Researcher: The target is a Hymenobacter antitoxin VbhA domain-containing protein: MPYSSFLTPPAGLSPEQHQQWTRRQYVAECAIDFLAAKDQSLNDSVLAHLQDYVSGEASLGQAIGRLVDYFARESGAGHQPLAS

The starting nanobody, numbered sequentially, is: EVQLVESGGGLVQPGGSLTLSCAASGFTDDILVMAWYRQAPGKKRELVAGVLGDRLTQYMDSVKGRFTISRDNAKNSVYLQMNSLRAEDTAVYYCAANAVLPSPARKSYWGQGTLVTVSS

Modelled complex:
């Protein structure tokens, strides 16, 4: 299924930047598929964290950490995760 | 070369336990998702459990409370602890990396499979 929830690459990207955008988008789509398989709601906050990764504004580790933190807060669990 | 090597399958009585292990080697890209799938004879391969990053886990409904997935990122290894095994858990179990949905456009990596037989 195409994931039209992500922004299209901006005009003016170099070929290398376009390739990196495409690779990051595939990784983000894998995370979406994983979260959706568990009936996790994909809301604007989750999609924004993944978009930051796709755009190159956050590293993969930062995006994963933000998702972990987001879901910990929604469950009413304690504070920050111990690792990530 | 990329390799996923499963171990830990075998014959076990109902109510018994097994631990499956999978070691990944040869990867140059990040492994985002590691997962266990299973396929019983005549059935489609189905996701049993997965982990995104180091602790975002998901389980199919029929194994919740009985199976636990864990991941050791330092060793690129994933484990499946299977407790309270039932006859319907009989299947070949496959380790997979970055393979959450069937997609020919994504690079997915699969192990050879390890057989689990639950029989009295």
């Amino acid at each position: 299924m195409p994931y039209s929830s992500f922004l299209t690459p901006p005009a003016g990207l170099s070929p290398e930047q376009h390739q990196q955008w495409t690779r990051r988008q595939y990784v983000a789509e894998c995370a979406i598929d994983f979260l959706a398989a568990k009936d996790q709601s994909l809301n604007d906050s989750v999609l924004a964290h993944l978009q930051d990764y796709v755009s190159g504004e956050a590293s993969l580790g930062q995006a994963i950490g933000r998702l972990v933190d987001y879901f910990a807060r929604e469950s009413g669990a304690g504070h920050q995760p111990l690792a990530s | 070369e990329v390799q996923l090597v499963e171990s830990g399958g075998g014959l076990v009585q109902p109510g018994g336990s097994l631990t499956l292990s999978c070691a990944a080697s040869g990867f140059t890209d990040d492994i985002l998702v590691m997962a266990w799938y299973r396929q019983a004879p005549g059935k489609k391969r189905e996701l049993v459990a997965g982990v995104l990053g180091d602790r975002l886990t998901q389980y199919m409904d029929s194994v919740k409370g009985r199976f636990t997935i864990s991941r050791d990122n330092a060793k690129n290894s994933v484990y499946l602890q299977m407790n309270s095994l039932r006859a319907e858990d009989t299947a070949v179990y496959y380790c997979a990396a970055n393979a959450v949905l069937p997609s020919p456009a994504r690079k997915s990596y699969w192990g050879q499979g390890t057989l689990v037989t639950v029989s009295s």

How does it sit?

Modeller: It has no reliable placement on the target. All structures and binding effects here are computed predictions, not experimental measurements.

Researcher: What about Leu52His/Val100Thr/Arg106Lys, in the binder's CDR2 and CDR3 loops?

Modeller: With the parent sequence unplaced, the original residues have no assignable contacts. This design is predicted to bind more weakly. It is also unplaced, so the cause is unclear.

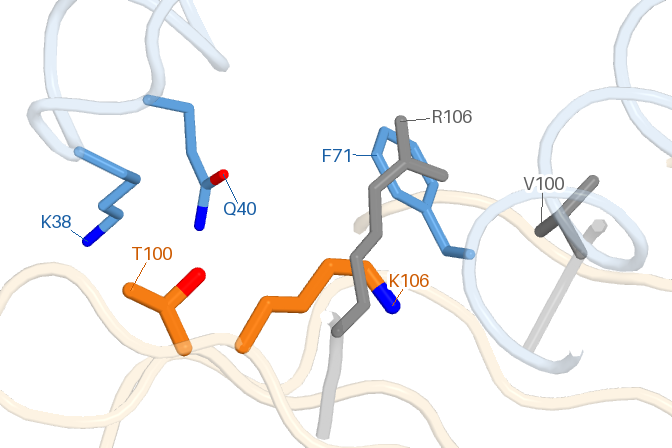
Arg106Lys and Val100Thr overlaid near target Lys38, Gln40 and Phe71, with old side chains gray, new ones orange and target residues blue. Dashes in these pictures mark polar contacts in a single prediction; the description keeps to bonds found in a majority of the models.

Researcher: And Leu101Thr alone, in CDR3?

Modeller: It is predicted to bind about as tightly. The smaller, polar side chain settles no pose, and the parent sequence stays.

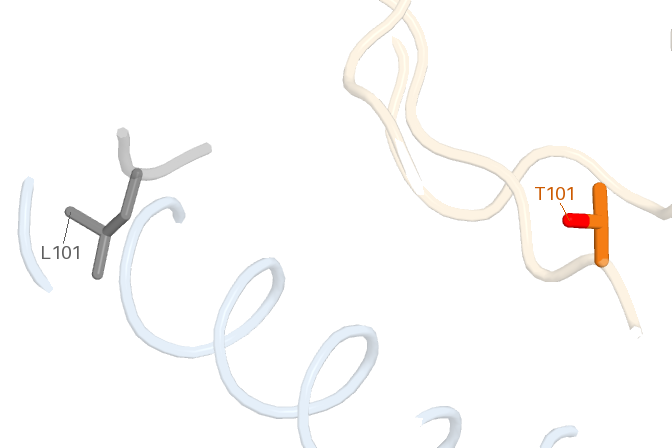
Leu101Thr overlaid, with no target residue close enough to draw.

Researcher: Asp30Ser/Arg55Gly/Leu56Phe, across CDR1 and CDR2?

Modeller: This removes two charges and adds a ring. The design is predicted to bind more weakly, with no dependable contacts to explain why.

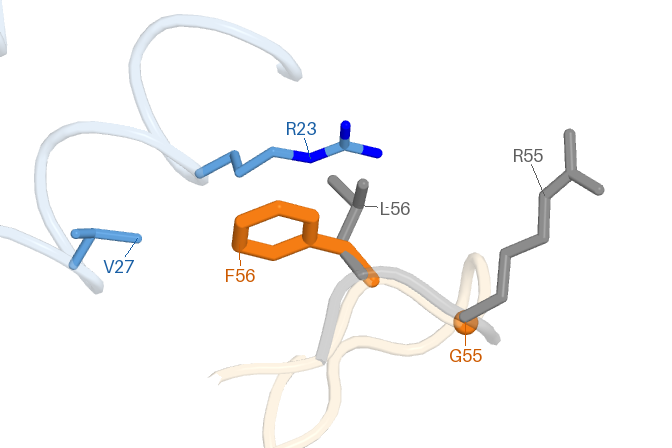
Leu56Phe and Arg55Gly overlaid near target Arg23 and Val27.

Researcher: Gly50Val/Leu52Arg/Val100Pro?

Modeller: CDR2 gains bulk and charge, and CDR3 a rigid proline. Weaker binding is predicted, and no single substitution can be blamed.

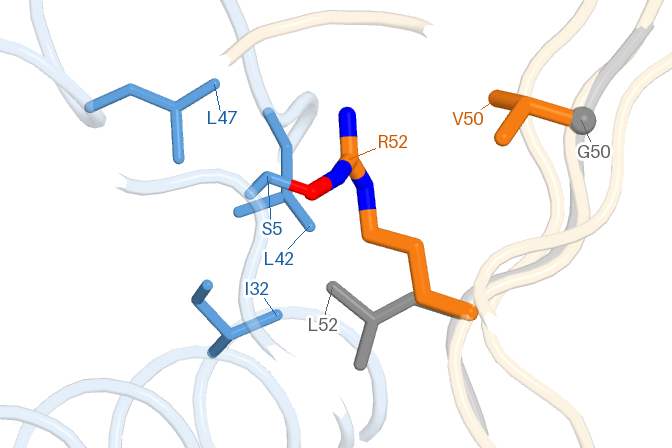
Leu52Arg and Gly50Val overlaid near target Ser5, Ile32, Leu42 and Leu47.

Researcher: Val33Trp/Arg55Met/Gln58Asp?

Modeller: This enlarges a CDR1 side chain and makes CDR2 more negative. It is predicted to bind more weakly, and its position remains uncertain.

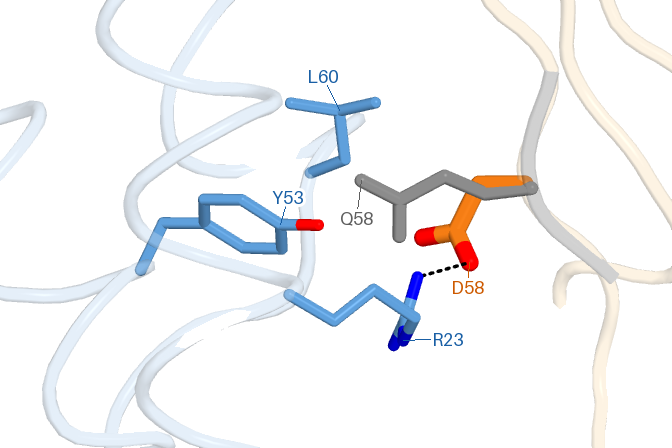
Gln58Asp overlaid near target Arg23, Tyr53 and Leu60.

Researcher: Val33Phe by itself?

Modeller: That is predicted to bind more weakly too. Together with the tryptophan design, it suggests that large rings fit poorly here, though no trustworthy pose confirms this.

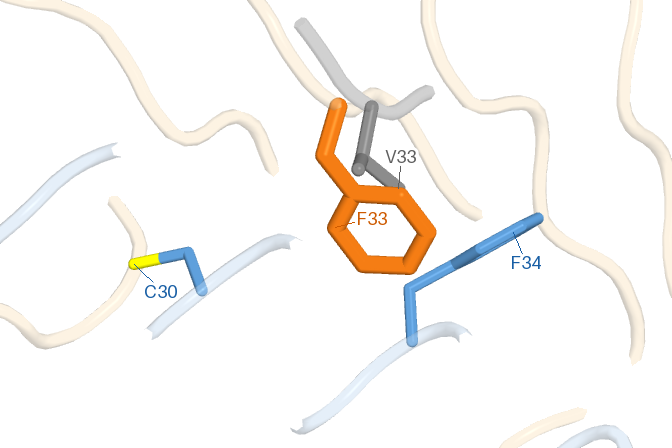
Val33Phe near target Cys30 and Phe34.

Researcher: Leu52Ser/Arg55Leu/Gln58Asn, all in CDR2?

Modeller: The prediction is weaker binding. Without a settled interface, the reason stays open.

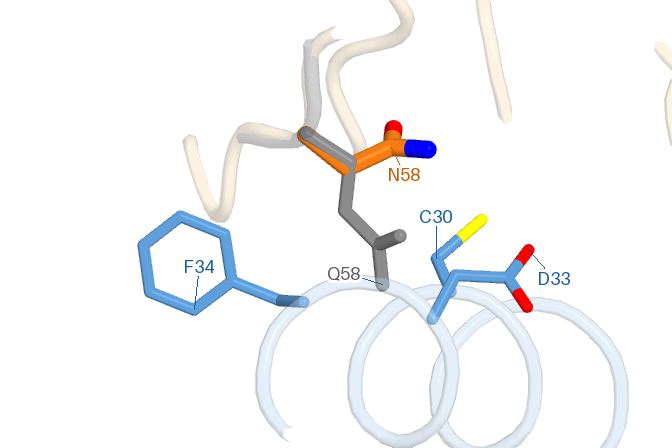
Gln58Asn overlaid near target Cys30, Asp33 and Phe34.

Researcher: Asp30Glu/Gly50Asp/Thr57Tyr?

Modeller: CDR1 keeps its charge, while CDR2 gains an acid and a ring. This design is predicted to bind more weakly, again without a clear pose.

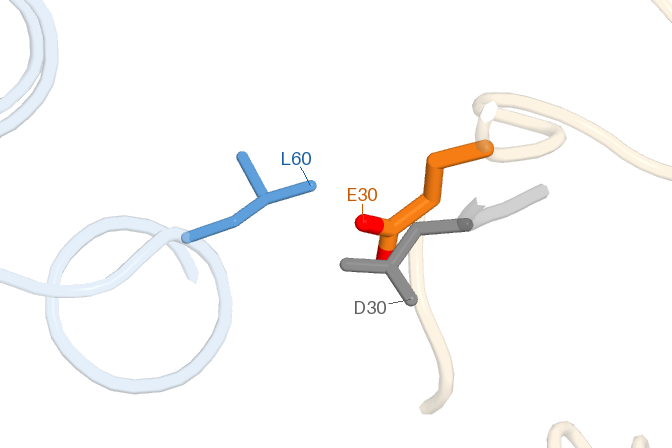
Asp30Glu near target Leu60.

Researcher: Asp30Phe/Val33Ile/Leu101Arg, in CDR1 and CDR3?

Modeller: It is predicted to bind more tightly and becomes the parent sequence, now with a defined pose. Phe30 rests against target Leu60, Ile33 meets target Phe34, and Arg101 grazes target Tyr26. Covering nonpolar helix surface plausibly helps, though the substitutions' effects cannot be separated.

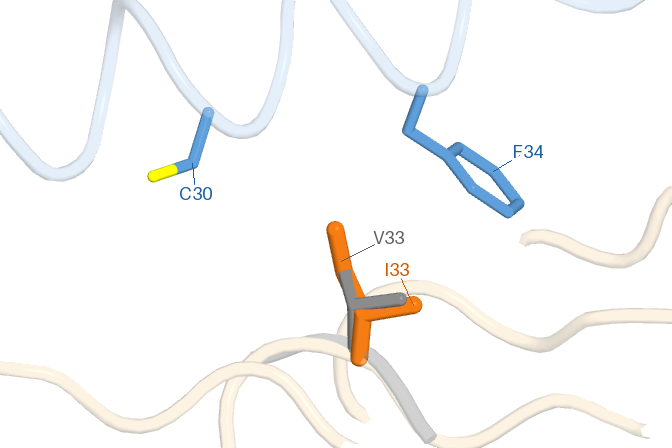
Val33Ile near target Cys30 and Phe34.

Researcher: Ala105Ser, in CDR3?

Modeller: Ala105 makes no lasting target contact. Predicted binding is about unchanged, so alanine stays. Serine brushes target Tyr26 and the pose shifts: binder Val100 trades target Val27 for Asp33 and Phe34, while binder Lys107 loses its salt bridge. Gains and losses may cancel.

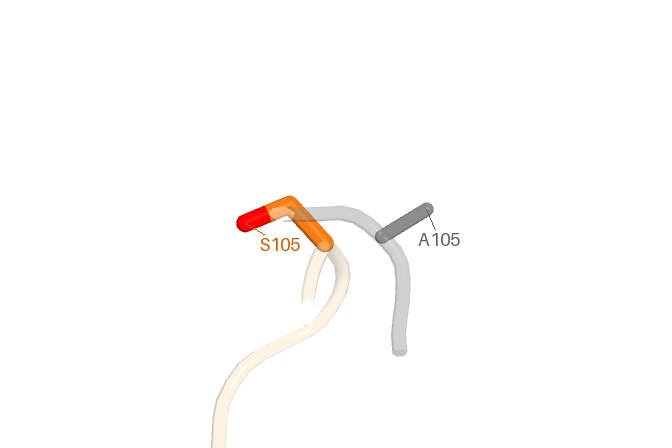
Ala105Ser, with no target residue close enough to draw.

Researcher: Gly50Pro, in CDR2?

Modeller: Gly50 lightly touches target Phe34. The design is predicted to bind far more weakly and loses its defined pose. Proline restricts the backbone and removes an amide hydrogen, which may distort the strand supporting CDR2.

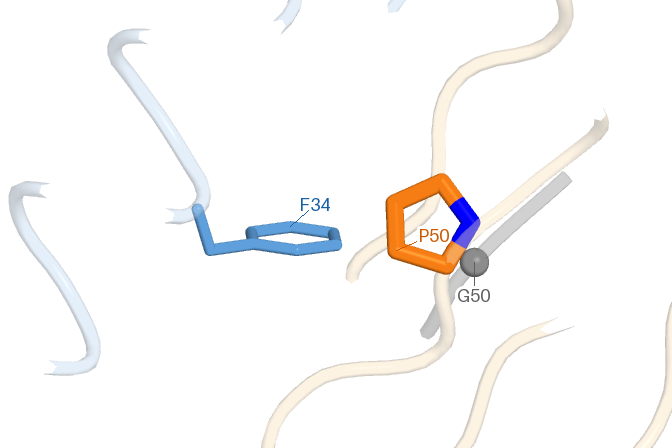
Gly50Pro laid onto the earlier pose, near target Phe34.

Researcher: Leu32Val/Gln58Leu?

Modeller: Leu32 in CDR1 contacts target Val27, and Gln58 in CDR2 lies against target Phe34 and Lys38. The pair is predicted to bind about as tightly and is not kept. Both replacements retain those partners, which may explain the tolerance. Binder Arg106 takes over from Lys107 in pairing with target Asp33.

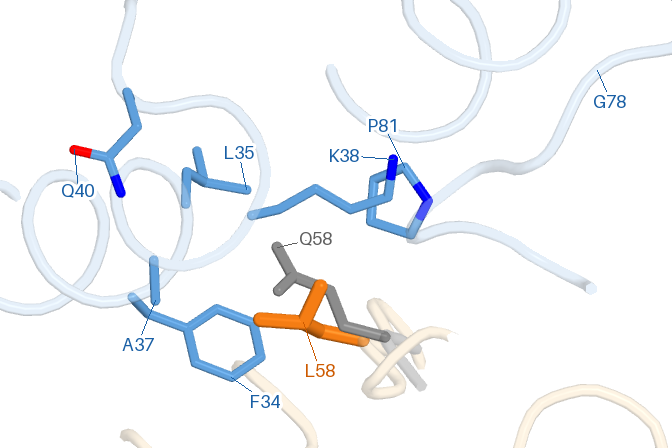
Gln58Leu near target Phe34, Leu35, Ala37 and Lys38.

Researcher: Val51Leu/Asn98Met/Lys107Val?

Modeller: Val51 in CDR2 skims target Phe34. In CDR3, Asn98 just reaches target Cys30, and Lys107 forms a salt bridge with target Asp33. This design is predicted to bind more weakly, and its placement becomes uncertain. Losing the charge pair may contribute.

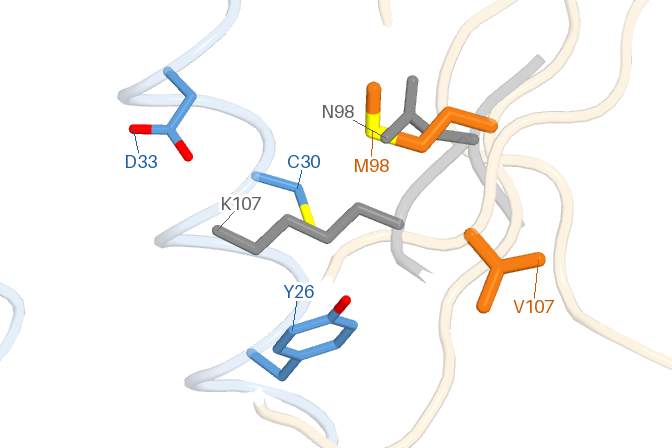
Lys107Val and Asn98Met near target Tyr26, Cys30 and Asp33.

Researcher: Ile33Tyr/Arg101Lys/Pro102Gln?

Modeller: Ile33 sits against target Phe34, Arg101 grazes target Tyr26, and Pro102 leans on target Arg23. Far weaker binding is predicted, with no reliable pose. Another ring at binder position 33 may crowd the interface, and removing proline may loosen CDR3.

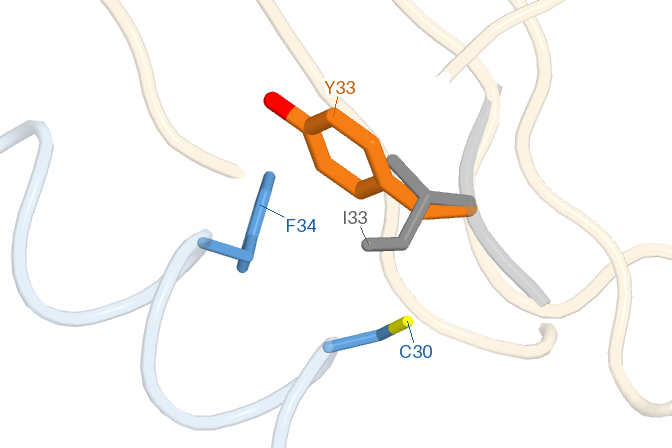
Ile33Tyr laid onto the earlier pose, near target Cys30 and Phe34.

Researcher: Leu32Ile?

Modeller: Leu32 contacts target Val27. With isoleucine, the design is predicted to bind far more tightly and becomes the parent sequence. Ile32 spans target Tyr26, Val27 and Cys30, and binder Asp29 gains a salt bridge with target Arg23. Since size is unchanged, branching nearer the backbone probably fits this helix better.

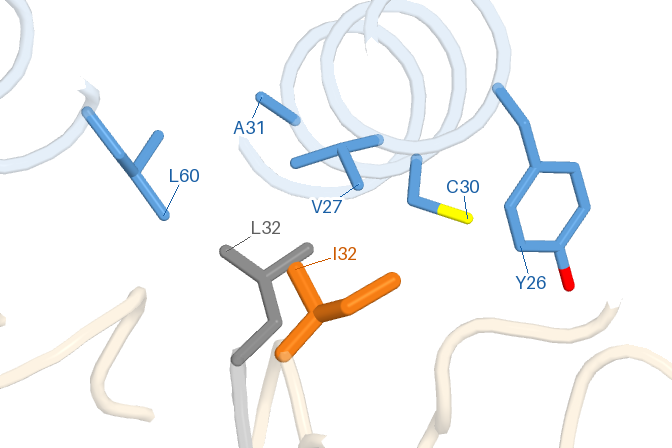
Leu32Ile near target Tyr26, Val27 and Cys30.

Researcher: Ile33Val/Tyr59Phe/Arg106Gln?

Modeller: Ile33 now contacts target Cys30 and Phe34, while Tyr59 in CDR2 and Arg106 in CDR3 brush target Lys38 and Tyr26, respectively. The design is predicted to bind more weakly. Val33 keeps only target Phe34, and the other replacements make marginal contacts. Reduced packing or the lost positive charge near target Asp33 could be responsible.

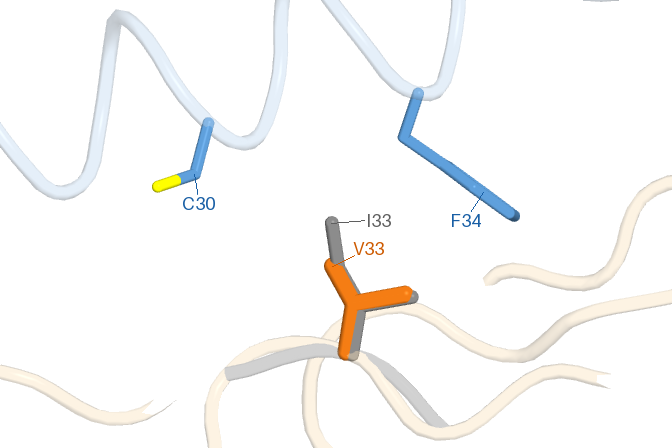
Ile33Val near target Cys30 and Phe34.

Researcher: Ile32Val/Arg101Thr/Ala105Ser?

Modeller: Ile32 covers target Tyr26, Val27 and Cys30, Arg101 grazes that tyrosine, and Ala105 has no consistent partner. This combination is predicted to bind more tightly and is carried forward. Val32 retains target Val27 and Cys30, while Thr101 and Ser105 skim target Arg23 and Tyr26, respectively. Binder Asp29 loses its salt bridge, but binder Phe30, Leu52 and Val100 gain target Val27, Ile64 and Tyr26, in that order. Broader nonpolar packing may outweigh the losses.

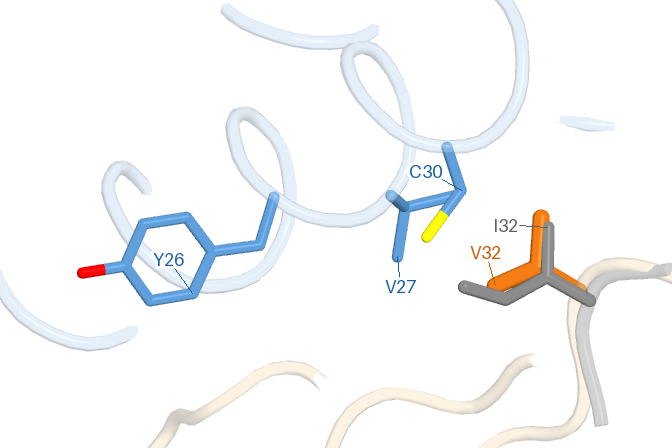
Ile32Val near target Tyr26, Val27 and Cys30.

Researcher: Leu56Phe, in CDR2?

Modeller: Leu56 nestles among target Leu35, Leu67, Val68 and Phe71. Predicted binding is about the same, so leucine stays. The ring keeps those partners and adds target Phe34, but leucine perhaps already covers this patch adequately.

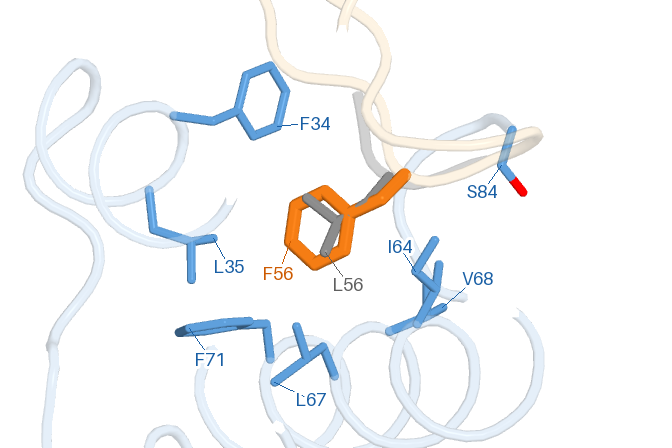
Leu56Phe near target Phe34, Leu35, Leu67, Val68 and Phe71.

Researcher: Ile33Val/Gly53Gln?

Modeller: Ile33 contacts target Cys30 and Phe34, and Gly53 in CDR2 just reaches target Ile64. The design is predicted to bind more tightly and becomes the parent sequence. Val33 again keeps only target Phe34, while Gln53 lies across target Leu60 and Ile64. Glutamine may fill space that glycine leaves empty, though neither substitution appears alone.

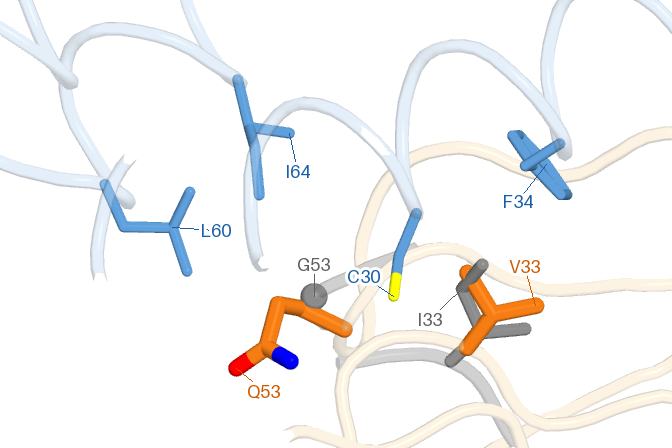
Ile33Val and Gly53Gln near target Cys30, Phe34, Leu60 and Ile64.

Researcher: Which design is best overall?

Modeller: That one, which is predicted to bind far more tightly than the start and differs from it by Asp30Phe/Leu32Val/Gly53Gln/Leu101Thr/Ala105Ser: EVQLVESGGGLVQPGGSLTLSCAASGFTDFIVVMAWYRQAPGKKRELVAGVLQDRLTQYMDSVKGRFTISRDNAKNSVYLQMNSLRAEDTAVYYCAANAVTPSPSRKSYWGQGTLVTVSS

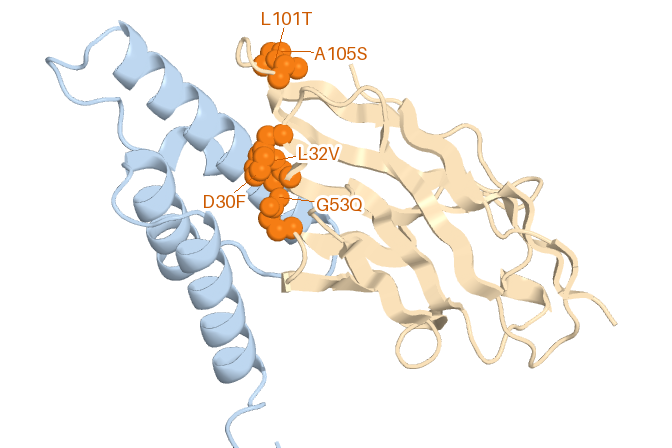
The final complex, with the target pale blue, the binder pale orange and side chains that differ from the start as orange spheres.

Researcher: What does this target want from a binder?

Modeller: The predictions favor close nonpolar packing on its helices, supported by polar contacts. In CDR1, that means a hydrophobic residue such as Phe30 against target Val27 and Leu60, and compact valine or isoleucine at positions 32 and 33 against target Val27, Cys30 and Phe34.

In CDR2, they favor medium-sized side chains with carbon surface to bury. Leu52 and Leu56 together cover target Ala31, Phe34, Ile64, Val68 and Phe71, Gln53 reaches target Leu60 and Ile64, and Gln58 meets target Phe34 and Lys38.

In CDR3, nonpolar Val100 and Pro104 lie against target Tyr26, while the backbones of Thr101 and Ser103 hydrogen-bond to target Arg23 and Gln19, respectively. Arg106 supplies a positive charge for target Glu29 and Asp33 and a hydrogen bond to target Tyr3.

The predictions disfavor aromatic rings at binder position 33 and replacing Gly50, especially with proline. Designs losing binder Leu52, Pro102, Arg106 or Lys107 are also predicted to bind more weakly, but those substitutions come in groups, so their individual costs are uncertain.